# Designing a nanobody against a sigma-B regulatory phosphatase

How can a protein grip a surface that mixes aromatic rings with charges of both signs? Covering the rings releases ordered water, but covering a charge takes away water that stabilizes it. This is the problem posed by a site of strands, helices and loops on the negative regulator of sigma-B, a phosphoserine phosphatase from Bacillaceae.

Target sequence: MTLSNQSDKKIDIYGYQVPKKSQVICGDRYFWIDTKDYFLCVLSDGLGSGEAAYMASSAVIREIEQSHDEDVQTLMEKCNKALKSTRGAAVAIIKVYYKSREFVYSCVGNLNFYLFYPSDKLIYPLPVMGYLSGKPQRFNTQRYSYVPNSKFLFHSDGVEPRSIKSLLRTSMSLDELVVRVRQNEHLRTDDFTFIAGFLS

Starting nanobody: QVQLQESGGGLVQAGGSLRLSCAGSGRTDDIETAAWFRQAPGKEREFVSSIEFRLGDTVYRDSVKGRFTIARDNAANAVYLQMNSLKPEDTAVYYCAARDPGGSYRYWGQGTQVTVSS

Here is the predicted structure of the unmutated complex.
Amino acid sequence: MTLSNQSDKKIDIYGYQVPKKSQVICGDRYFWIDTKDYFLCVLSDGLGSGEAAYMASSAVIREIEQSHDEDVQTLMEKCNKALKSTRGAAVAIIKVYYKSREFVYSCVGNLNFYLFYPSDKLIYPLPVMGYLSGKPQRFNTQRYSYVPNSKFLFHSDGVEPRSIKSLLRTSMSLDELVVRVRQNEHLRTDDFTFIAGFLS
Amino acid sequence: QVQLQESGGGLVQAGGSLRLSCAGSGRTDDIETAAWFRQAPGKEREFVSSIEFRLGDTVYRDSVKGRFTIARDNAANAVYLQMNSLKPEDTAVYYCAARDPGGSYRYWGQGTQVTVSS
Repeated sequence: MTLSNQSDKKIDIYGYQVPKKSQVICGDRYFWIDTKDYFLCVLSDGLGSGEAAYMASSAVIREIEQSHDEDVQTLMEKCNKALKSTRGAAVAIIKVYYKSREFVYSCVGNLNFYLFYPSDKLIYPLPVMGYLSGKPQRFNTQRYSYVPNSKFLFHSDGVEPRSIKSLLRTSMSLDELVVRVRQNEHLRTDDFTFIAGFLS
Repeated sequence: QVQLQESGGGLVQAGGSLRLSCAGSGRTDDIETAAWFRQAPGKEREFVSSIEFRLGDTVYRDSVKGRFTIARDNAANAVYLQMNSLKPEDTAVYYCAARDPGGSYRYWGQGTQVTVSS
């Protein structure tokens, strides 16, 4: 028997990505940072494919690396400015505040975030249609509470799970959730990217 | 598996310079970005600078722009941080970190101490 020394962890997280079948470079990019006070994760899907999409999503990642201590609304505005010289990208950001057990989410474009409470409630903050490219953009930045043992799935449009609530409800470990999401990887028609997490 | 080793830390007077090095070994082919983080006593680890290997793009924390320069030496499989005009506020343990294309920084060195005396 092997025991893990993860008793002080506030989040278990797993990220996974495979490019569109015709590509070796992925236009989706993701990045997270976990501090003692907060966890921040960005997912970006660059418009187009290949190198152009990668350049766009990379601009988003660079901005988040520099500014992750800012609030989500400010980060979305900075990402928009950073995308001015690119073809643009879908951008979604979640920031989880451990002390208050809240999260803040904002998304522009075809990216999805779902959080499942142990009480059998599913939270799906709605994205704003469009993409960021440095032009004026409306944001819908929303704040929610979470409780211990909440589970989440954050994914690009290349990941198409059939029943999100059932998937999150019945996956008893992060490893199980990851295996079940990956089952449809071979059917992908786009970059296949997701981040799964279990909150304590 | 990737292993990172920092060197070049030390004690320096304010206004001085140091050059940190990060040597990578192991399975480094998939590394996309290398970065420097730092942690002062009683504070959280904070981002300092990164270099993205495919595009050559660099990022700097605002408080170090114009004073610090990150660079990659592909032949030596190494990344450097040139730190000029050092201030006591730069005193910290400096960590080298690396990440693959999809991800978070998951490879970390053990750190090198930089102490800037006034």

All structures here are models, and all effects on binding are computed estimates that no experiment has tested. Residues are numbered sequentially along each chain, without an antibody numbering scheme. Mutations are always in the binder, and each design is built on and compared with the best so far, called the incumbent.

## Design 1

Problem: Asp57 in CDR2 forms a salt bridge with the target's Arg62. In CDR3, the backbone of Gly102 hydrogen-bonds to the target's Tyr30, while Gly103 grazes Tyr30 and Phe31. What do Asp57Ser, Gly102Leu and Gly103Arg do together?

Solution: Predicted binding is weaker, so the starting design stays. The model finds no reliable placement, and no single mutation can be blamed.

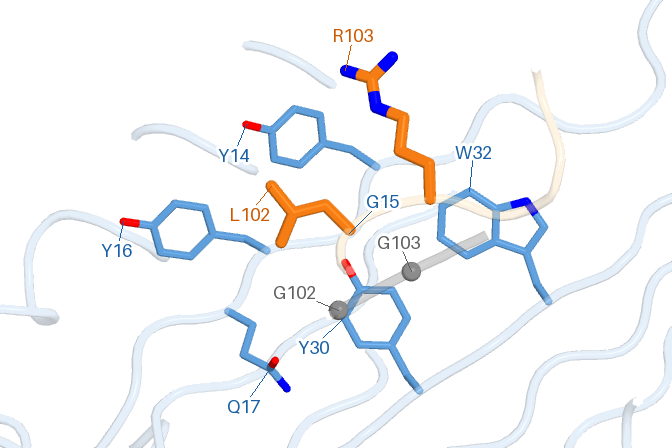
Gly102Leu and Gly103Arg near the target's Tyr30 and Trp32, with old residues in gray, new ones in orange and target residues in blue. Each close-up shows one of several predicted models, with close polar atoms joined by dashes; the discussion ignores those that don't recur across predictions.

## Design 2

Problem: Asp57 both lies against the target's Arg62 and pairs with its charge. How does Asp57Ala fare?

Solution: It is strongly favored by the calculation and becomes the incumbent. Alanine keeps the packing without the salt bridge. Perhaps the ion pair did not repay the cost of stripping water from the carboxylate.

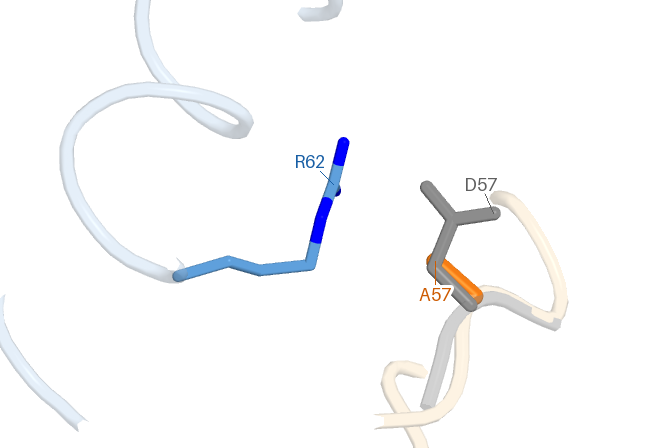
Asp57Ala beside the target's Arg62.

## Design 3

Problem: Ser104 in CDR3 rests on the target's Trp32 and hydrogen-bonds to it. What follows from Ser104Asp?

Solution: The design scores far below the incumbent. Aspartate touches the target's Trp32 and Ile33 without the hydrogen bond, and the binder's Glu32, Pro101 and Tyr105 also lose contacts. A charge beside these nonpolar residues may displace the loop.

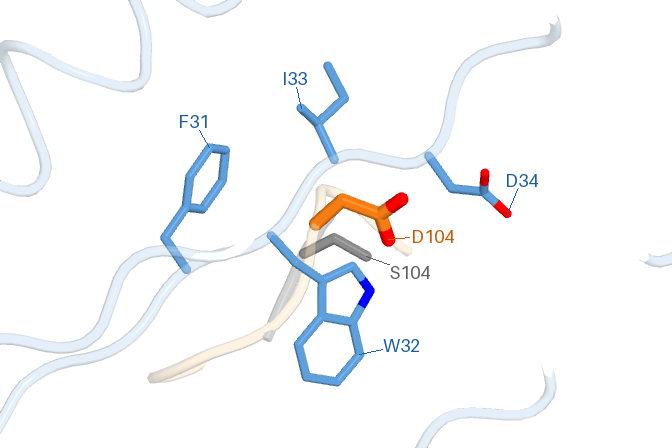
Ser104Asp with the target's Phe31, Trp32, Ile33 and Asp34.

## Design 4

Problem: In the incumbent, Gly102 only brushes the target's Tyr30. What does Gly102Leu do alone?

Solution: It is expected to reduce affinity sharply. Leu102 makes a backbone hydrogen bond to Tyr30, but the backbone of Pro101 loses its bond to the target's Arg29. The loop may need glycine's flexibility here.

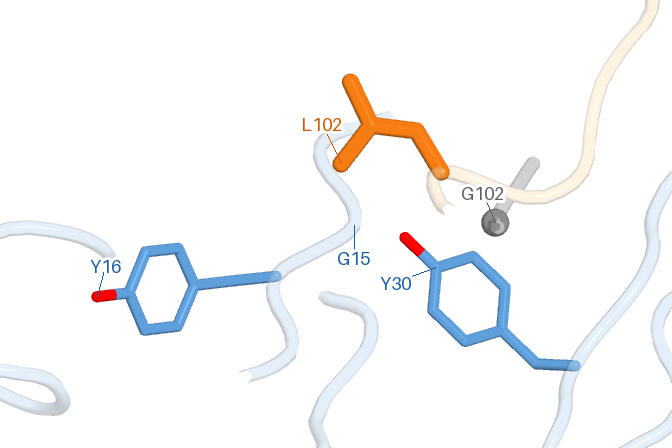
Gly102Leu near the target's Gly15, Tyr16 and Tyr30.

## Design 5

Problem: Glu52 in CDR2 hydrogen-bonds to the target's Tyr54 and packs against it. How does Glu52Asp compare?

Solution: It is inferior by the score. The hydrogen bond survives but the packing goes, which suggests that glutamate's extra methylene provides useful contact.

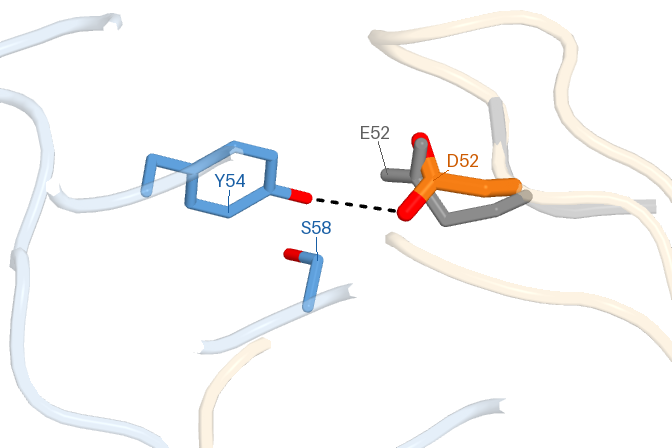
Glu52Asp with the target's Tyr54 and Ser58.

## Design 6

Problem: Arg54 in CDR2 lies against the target's Ile25 and Tyr54 and forms a salt bridge with its Glu51. What is the effect of Arg54Gly?

Solution: Predicted binding is much weaker, and the model cannot place the nanobody with confidence. Glycine supplies neither a long chain nor a charge, so an anchor is probably lost.

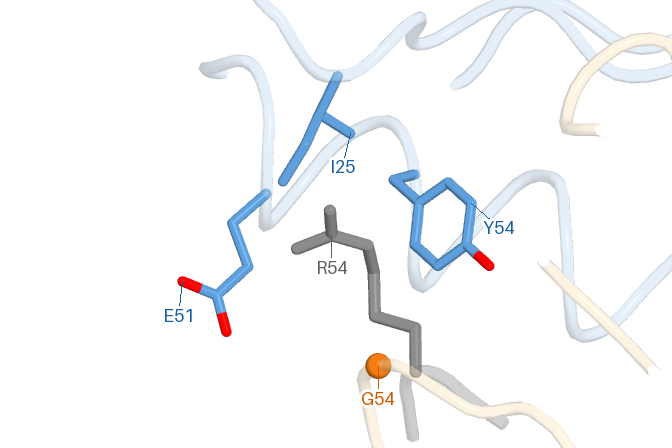
Arg54Gly near the target's Ile25, Glu51 and Tyr54.

## Design 7

Problem: Ser50 in CDR2 and Tyr105 in CDR3 hydrogen-bond to the target's Glu65, and Tyr105 also packs against that residue and Phe31. Gly103 bonds backbone to backbone with the target's Trp32. What happens with Ser50Trp, Gly103Asn and Tyr105Pro?

Solution: The calculation heavily disfavors the combination and yields no dependable pose. Removing both hydroxyls may leave Glu65 short of partners, but the three effects cannot be separated.

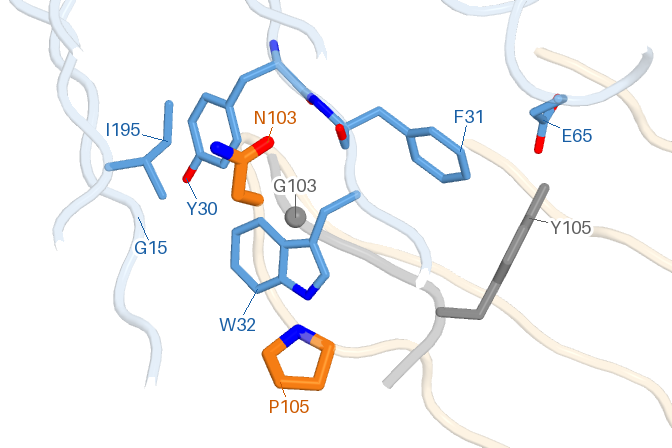
Gly103Asn and Tyr105Pro, laid onto the earlier design's pose, near the target's Tyr30, Phe31, Trp32 and Glu65.

## Design 8

Problem: Gly103 meets the target's Trp32 through a main-chain hydrogen bond. Where does Gly103Ile rank?

Solution: It scores well below the incumbent. Isoleucine packs against Trp32, and the backbone bond passes to the binder's Ser104, while Glu32, Pro101 and Tyr105 lose contacts. The branched side chain seems to shift the loop along the target's strand.

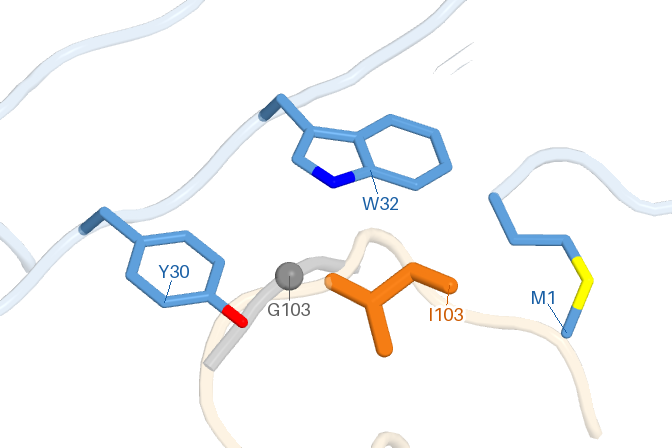
Gly103Ile with the target's Tyr30 and Trp32.

## Design 9

Problem: The backbone of Pro101 in CDR3 hydrogen-bonds to the target's Arg29. What does Pro101Ser bring?

Solution: It is expected to enhance affinity and is carried forward. Serine makes the same bond, so the contacts do not explain the gain. Opening proline's ring may let the loop settle with less strain.

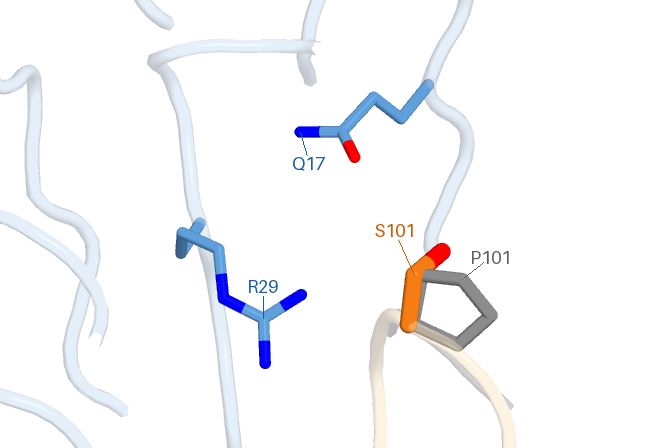
Pro101Ser beside the target's Gln17 and Arg29.

## Design 10

Problem: Glu32 in CDR1 forms a salt bridge with the target's Arg29 and a hydrogen bond with its Tyr54. How does Glu32Asp fare?

Solution: The design is superior by the score and takes over as incumbent. Both interactions persist, Ser101 gains a hydrogen bond to the target's Gln17, and the binder's Glu44 no longer sits near the target's like-charged Asp37. A shorter side chain may seat the nanobody more comfortably.

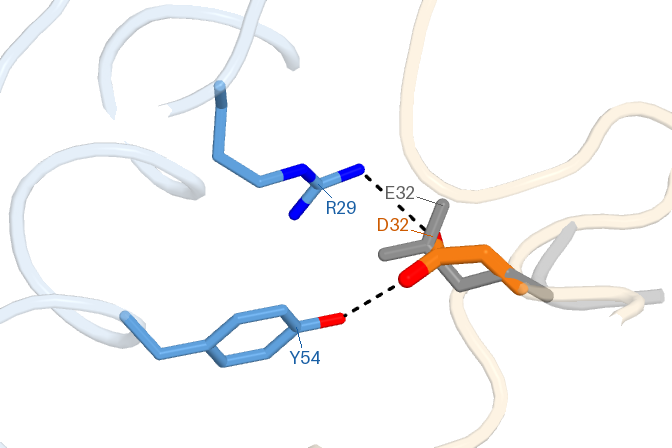
Glu32Asp with the target's Arg29 and Tyr54.

## Design 11

Problem: Tyr105 lies against the target's Phe31 and Glu65, hydrogen-bonding to the latter. What comes of Tyr105His?

Solution: Predicted binding is far weaker. Histidine keeps these contacts and the binder's Phe47 reaches the target's Gln66, but Gly103 loses its backbone bond to the target's Tyr30, and Glu44 and Ser101 also lose contacts. The smaller ring may reach Glu65 only by pulling the binder out of position.

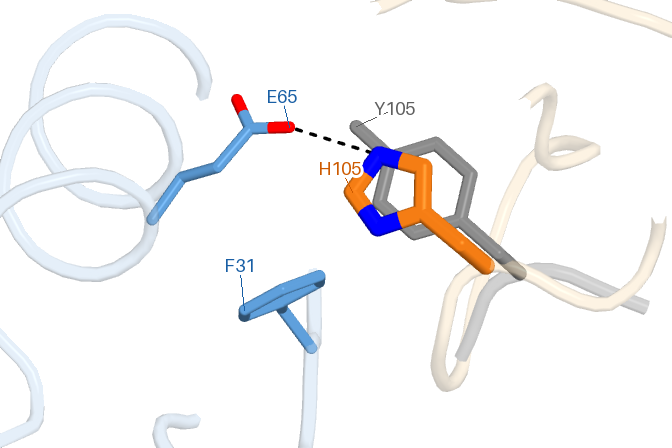
Tyr105His with the target's Phe31 and Glu65.

## Design 12

Problem: Ser50 hydrogen-bonds to the target's Glu65, Gly102 skims its Tyr30, and Ser104 packs and bonds with its Trp32. What do Ser50Tyr, Gly102Asp and Ser104Tyr do together?

Solution: The design scores far below the incumbent, with no trustworthy placement. All three residues grow, so crowding is plausible, though no one mutation is singled out.

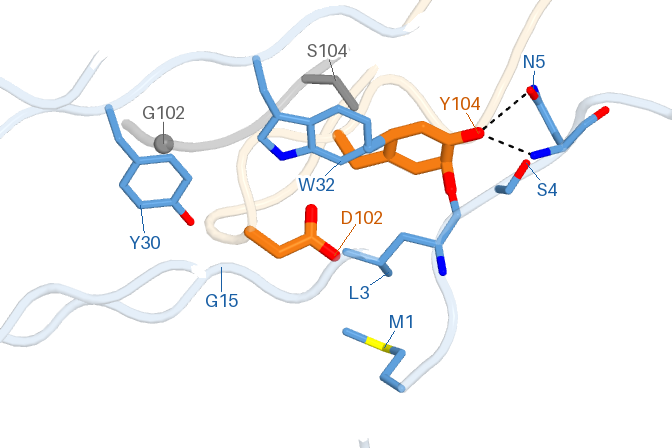
Ser104Tyr and Gly102Asp near the target's Gly15, Tyr30 and Trp32.

## Design 13

Problem: Arg54 combines packing against the target's Ile25 and Tyr54 with a salt bridge to its Glu51. How does Arg54Tyr compare?

Solution: The calculation disfavors it. The new ring touches all three residues but cannot form the salt bridge, and the binder's Glu44 and Ser101 lose contacts. Since glycine fares worse still, bulk and positive charge probably both contribute.

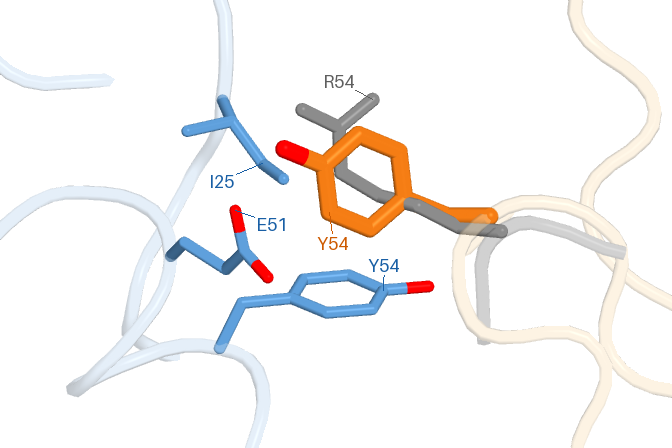
Arg54Tyr with the target's Ile25, Glu51 and Tyr54.

## Design 14

Problem: The binder's Asp29 and Asp30 in CDR1 have no lasting contact with the target, while Ser104 packs and bonds with the target's Trp32. What follows from Asp29Ser, Asp30Ser and Ser104Gly?

Solution: Predicted binding is stronger, and all three are carried forward. The new serines make no steady contact either, Gly104 only grazes Trp32, and Ser101 loses its bond to the target's Gln17. The contacts leave the gain unexplained. Less negative charge or a freer CDR3 could help, but neither is tested alone.

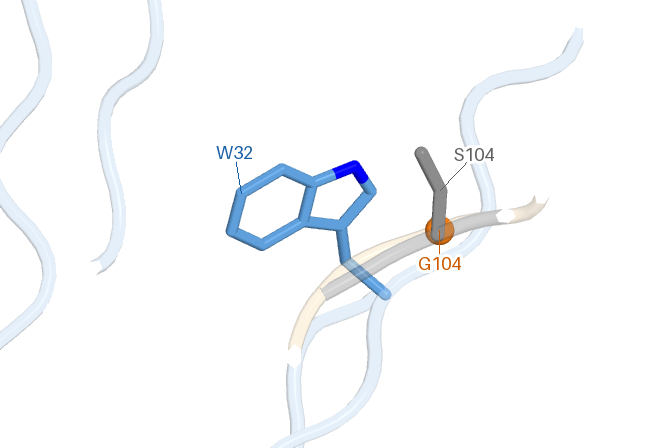
Ser104Gly beside the target's Trp32.

## Design 15

Problem: Gly103 now bonds backbone to backbone with the target's Tyr30 and Trp32. What does Gly103Asn do alone?

Solution: It is expected to reduce affinity greatly. Asparagine hydrogen-bonds to both residues, but the main-chain pairing with Trp32 moves to Gly102. The binder's Asp32 loses its bond to the target's Tyr54, and Ser101 its bond to the target's Arg29. As with isoleucine, the loop appears to slip.

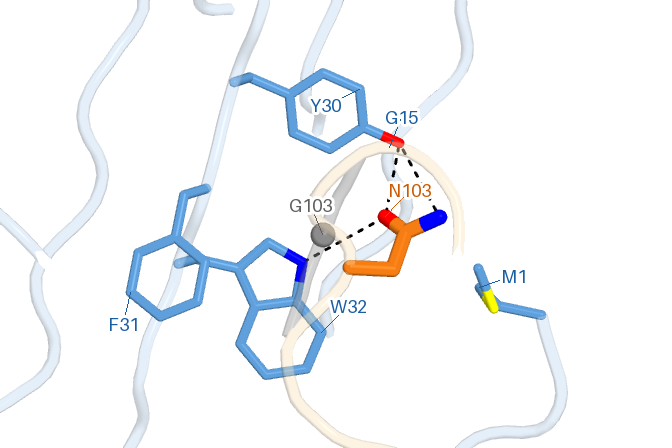
Gly103Asn with the target's Tyr30, Phe31 and Trp32.

## Design 16

Problem: Leu55 in CDR2 rests against the target's Tyr54 and Met55. What is the effect of Leu55His?

Solution: The two designs score about level, and the incumbent stays. Histidine keeps the packing and adds contact and a hydrogen bond with the target's Glu51. That bond may merely offset the cost of shielding polar groups from water.

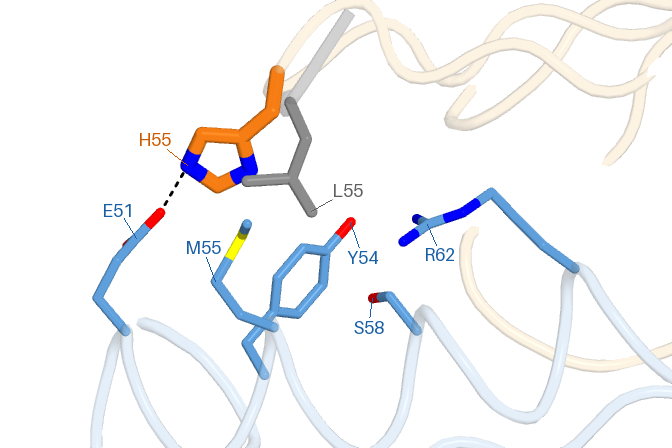
Leu55His with the target's Glu51, Tyr54 and Met55.

## Design 17

Problem: Gly103 pairs with the main chain of the target's Tyr30 and Trp32. How does Gly103Ala, which adds one methyl group, fare?

Solution: It is markedly inferior by the score. Alanine touches Trp32 but loses the backbone pairing, and the binder's Asp32, Phe47 and Ser101 lose contacts too. Branched, polar and minimal side chains all do badly here, suggesting that only glycine has the size or backbone angles to fit.

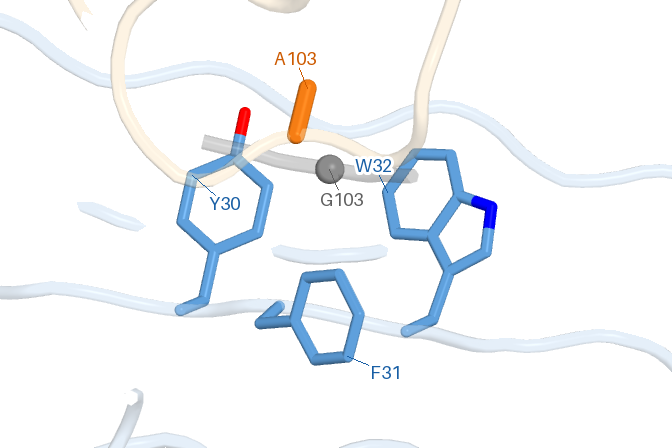
Gly103Ala with the target's Tyr30, Phe31 and Trp32.

## What this target wants from a binder

The best overall is Design 14, which carries Asp29Ser, Asp30Ser, Glu32Asp, Asp57Ala, Pro101Ser and Ser104Gly. Its predicted binding is far stronger than that of the starting nanobody, and its interface is modeled with confidence.

Final nanobody: QVQLQESGGGLVQAGGSLRLSCAGSGRTSSIDTAAWFRQAPGKEREFVSSIEFRLGATVYRDSVKGRFTIARDNAANAVYLQMNSLKPEDTAVYYCAARDSGGGYRYWGQGTQVTVSS

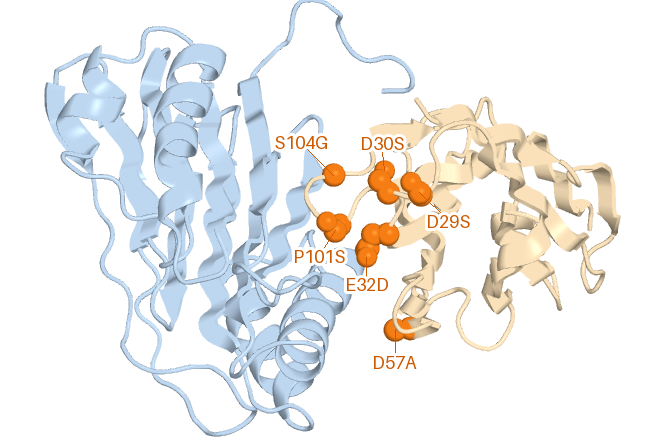
The final complex, with the target in pale blue, the binder in pale orange and side chains that differ from the start as orange spheres.

The predictions favor a slim CDR3 lying along the target's strand from Arg29 to Trp32. Glycine at binder position 103 makes the backbone pairing, with serine preferred over proline at 101 and glycine over leucine at 102. Position 104 takes serine or glycine, the latter tested only alongside other mutations. Tyrosine at 105 spans the target's Phe31 and Glu65, and the binder's Ser50 and Arg99 also engage Glu65.

Around the target's Tyr54, the calculation prefers acids of the appropriate length, aspartate at binder position 32 and glutamate at 52. It favors arginine at 54, opposite the target's Glu51, and accepts leucine or histidine at 55. Against the target's Arg62, it prefers small, neutral alanine to aspartate at 57.

The changes to avoid, by these predictions, are a side chain at 103, bulk at 102, an acid at 104, histidine at 105 and loss of the arginine at 54. An added hydrogen bond or salt bridge is no guarantee of stronger predicted binding, especially if it disturbs the backbone contacts of CDR3.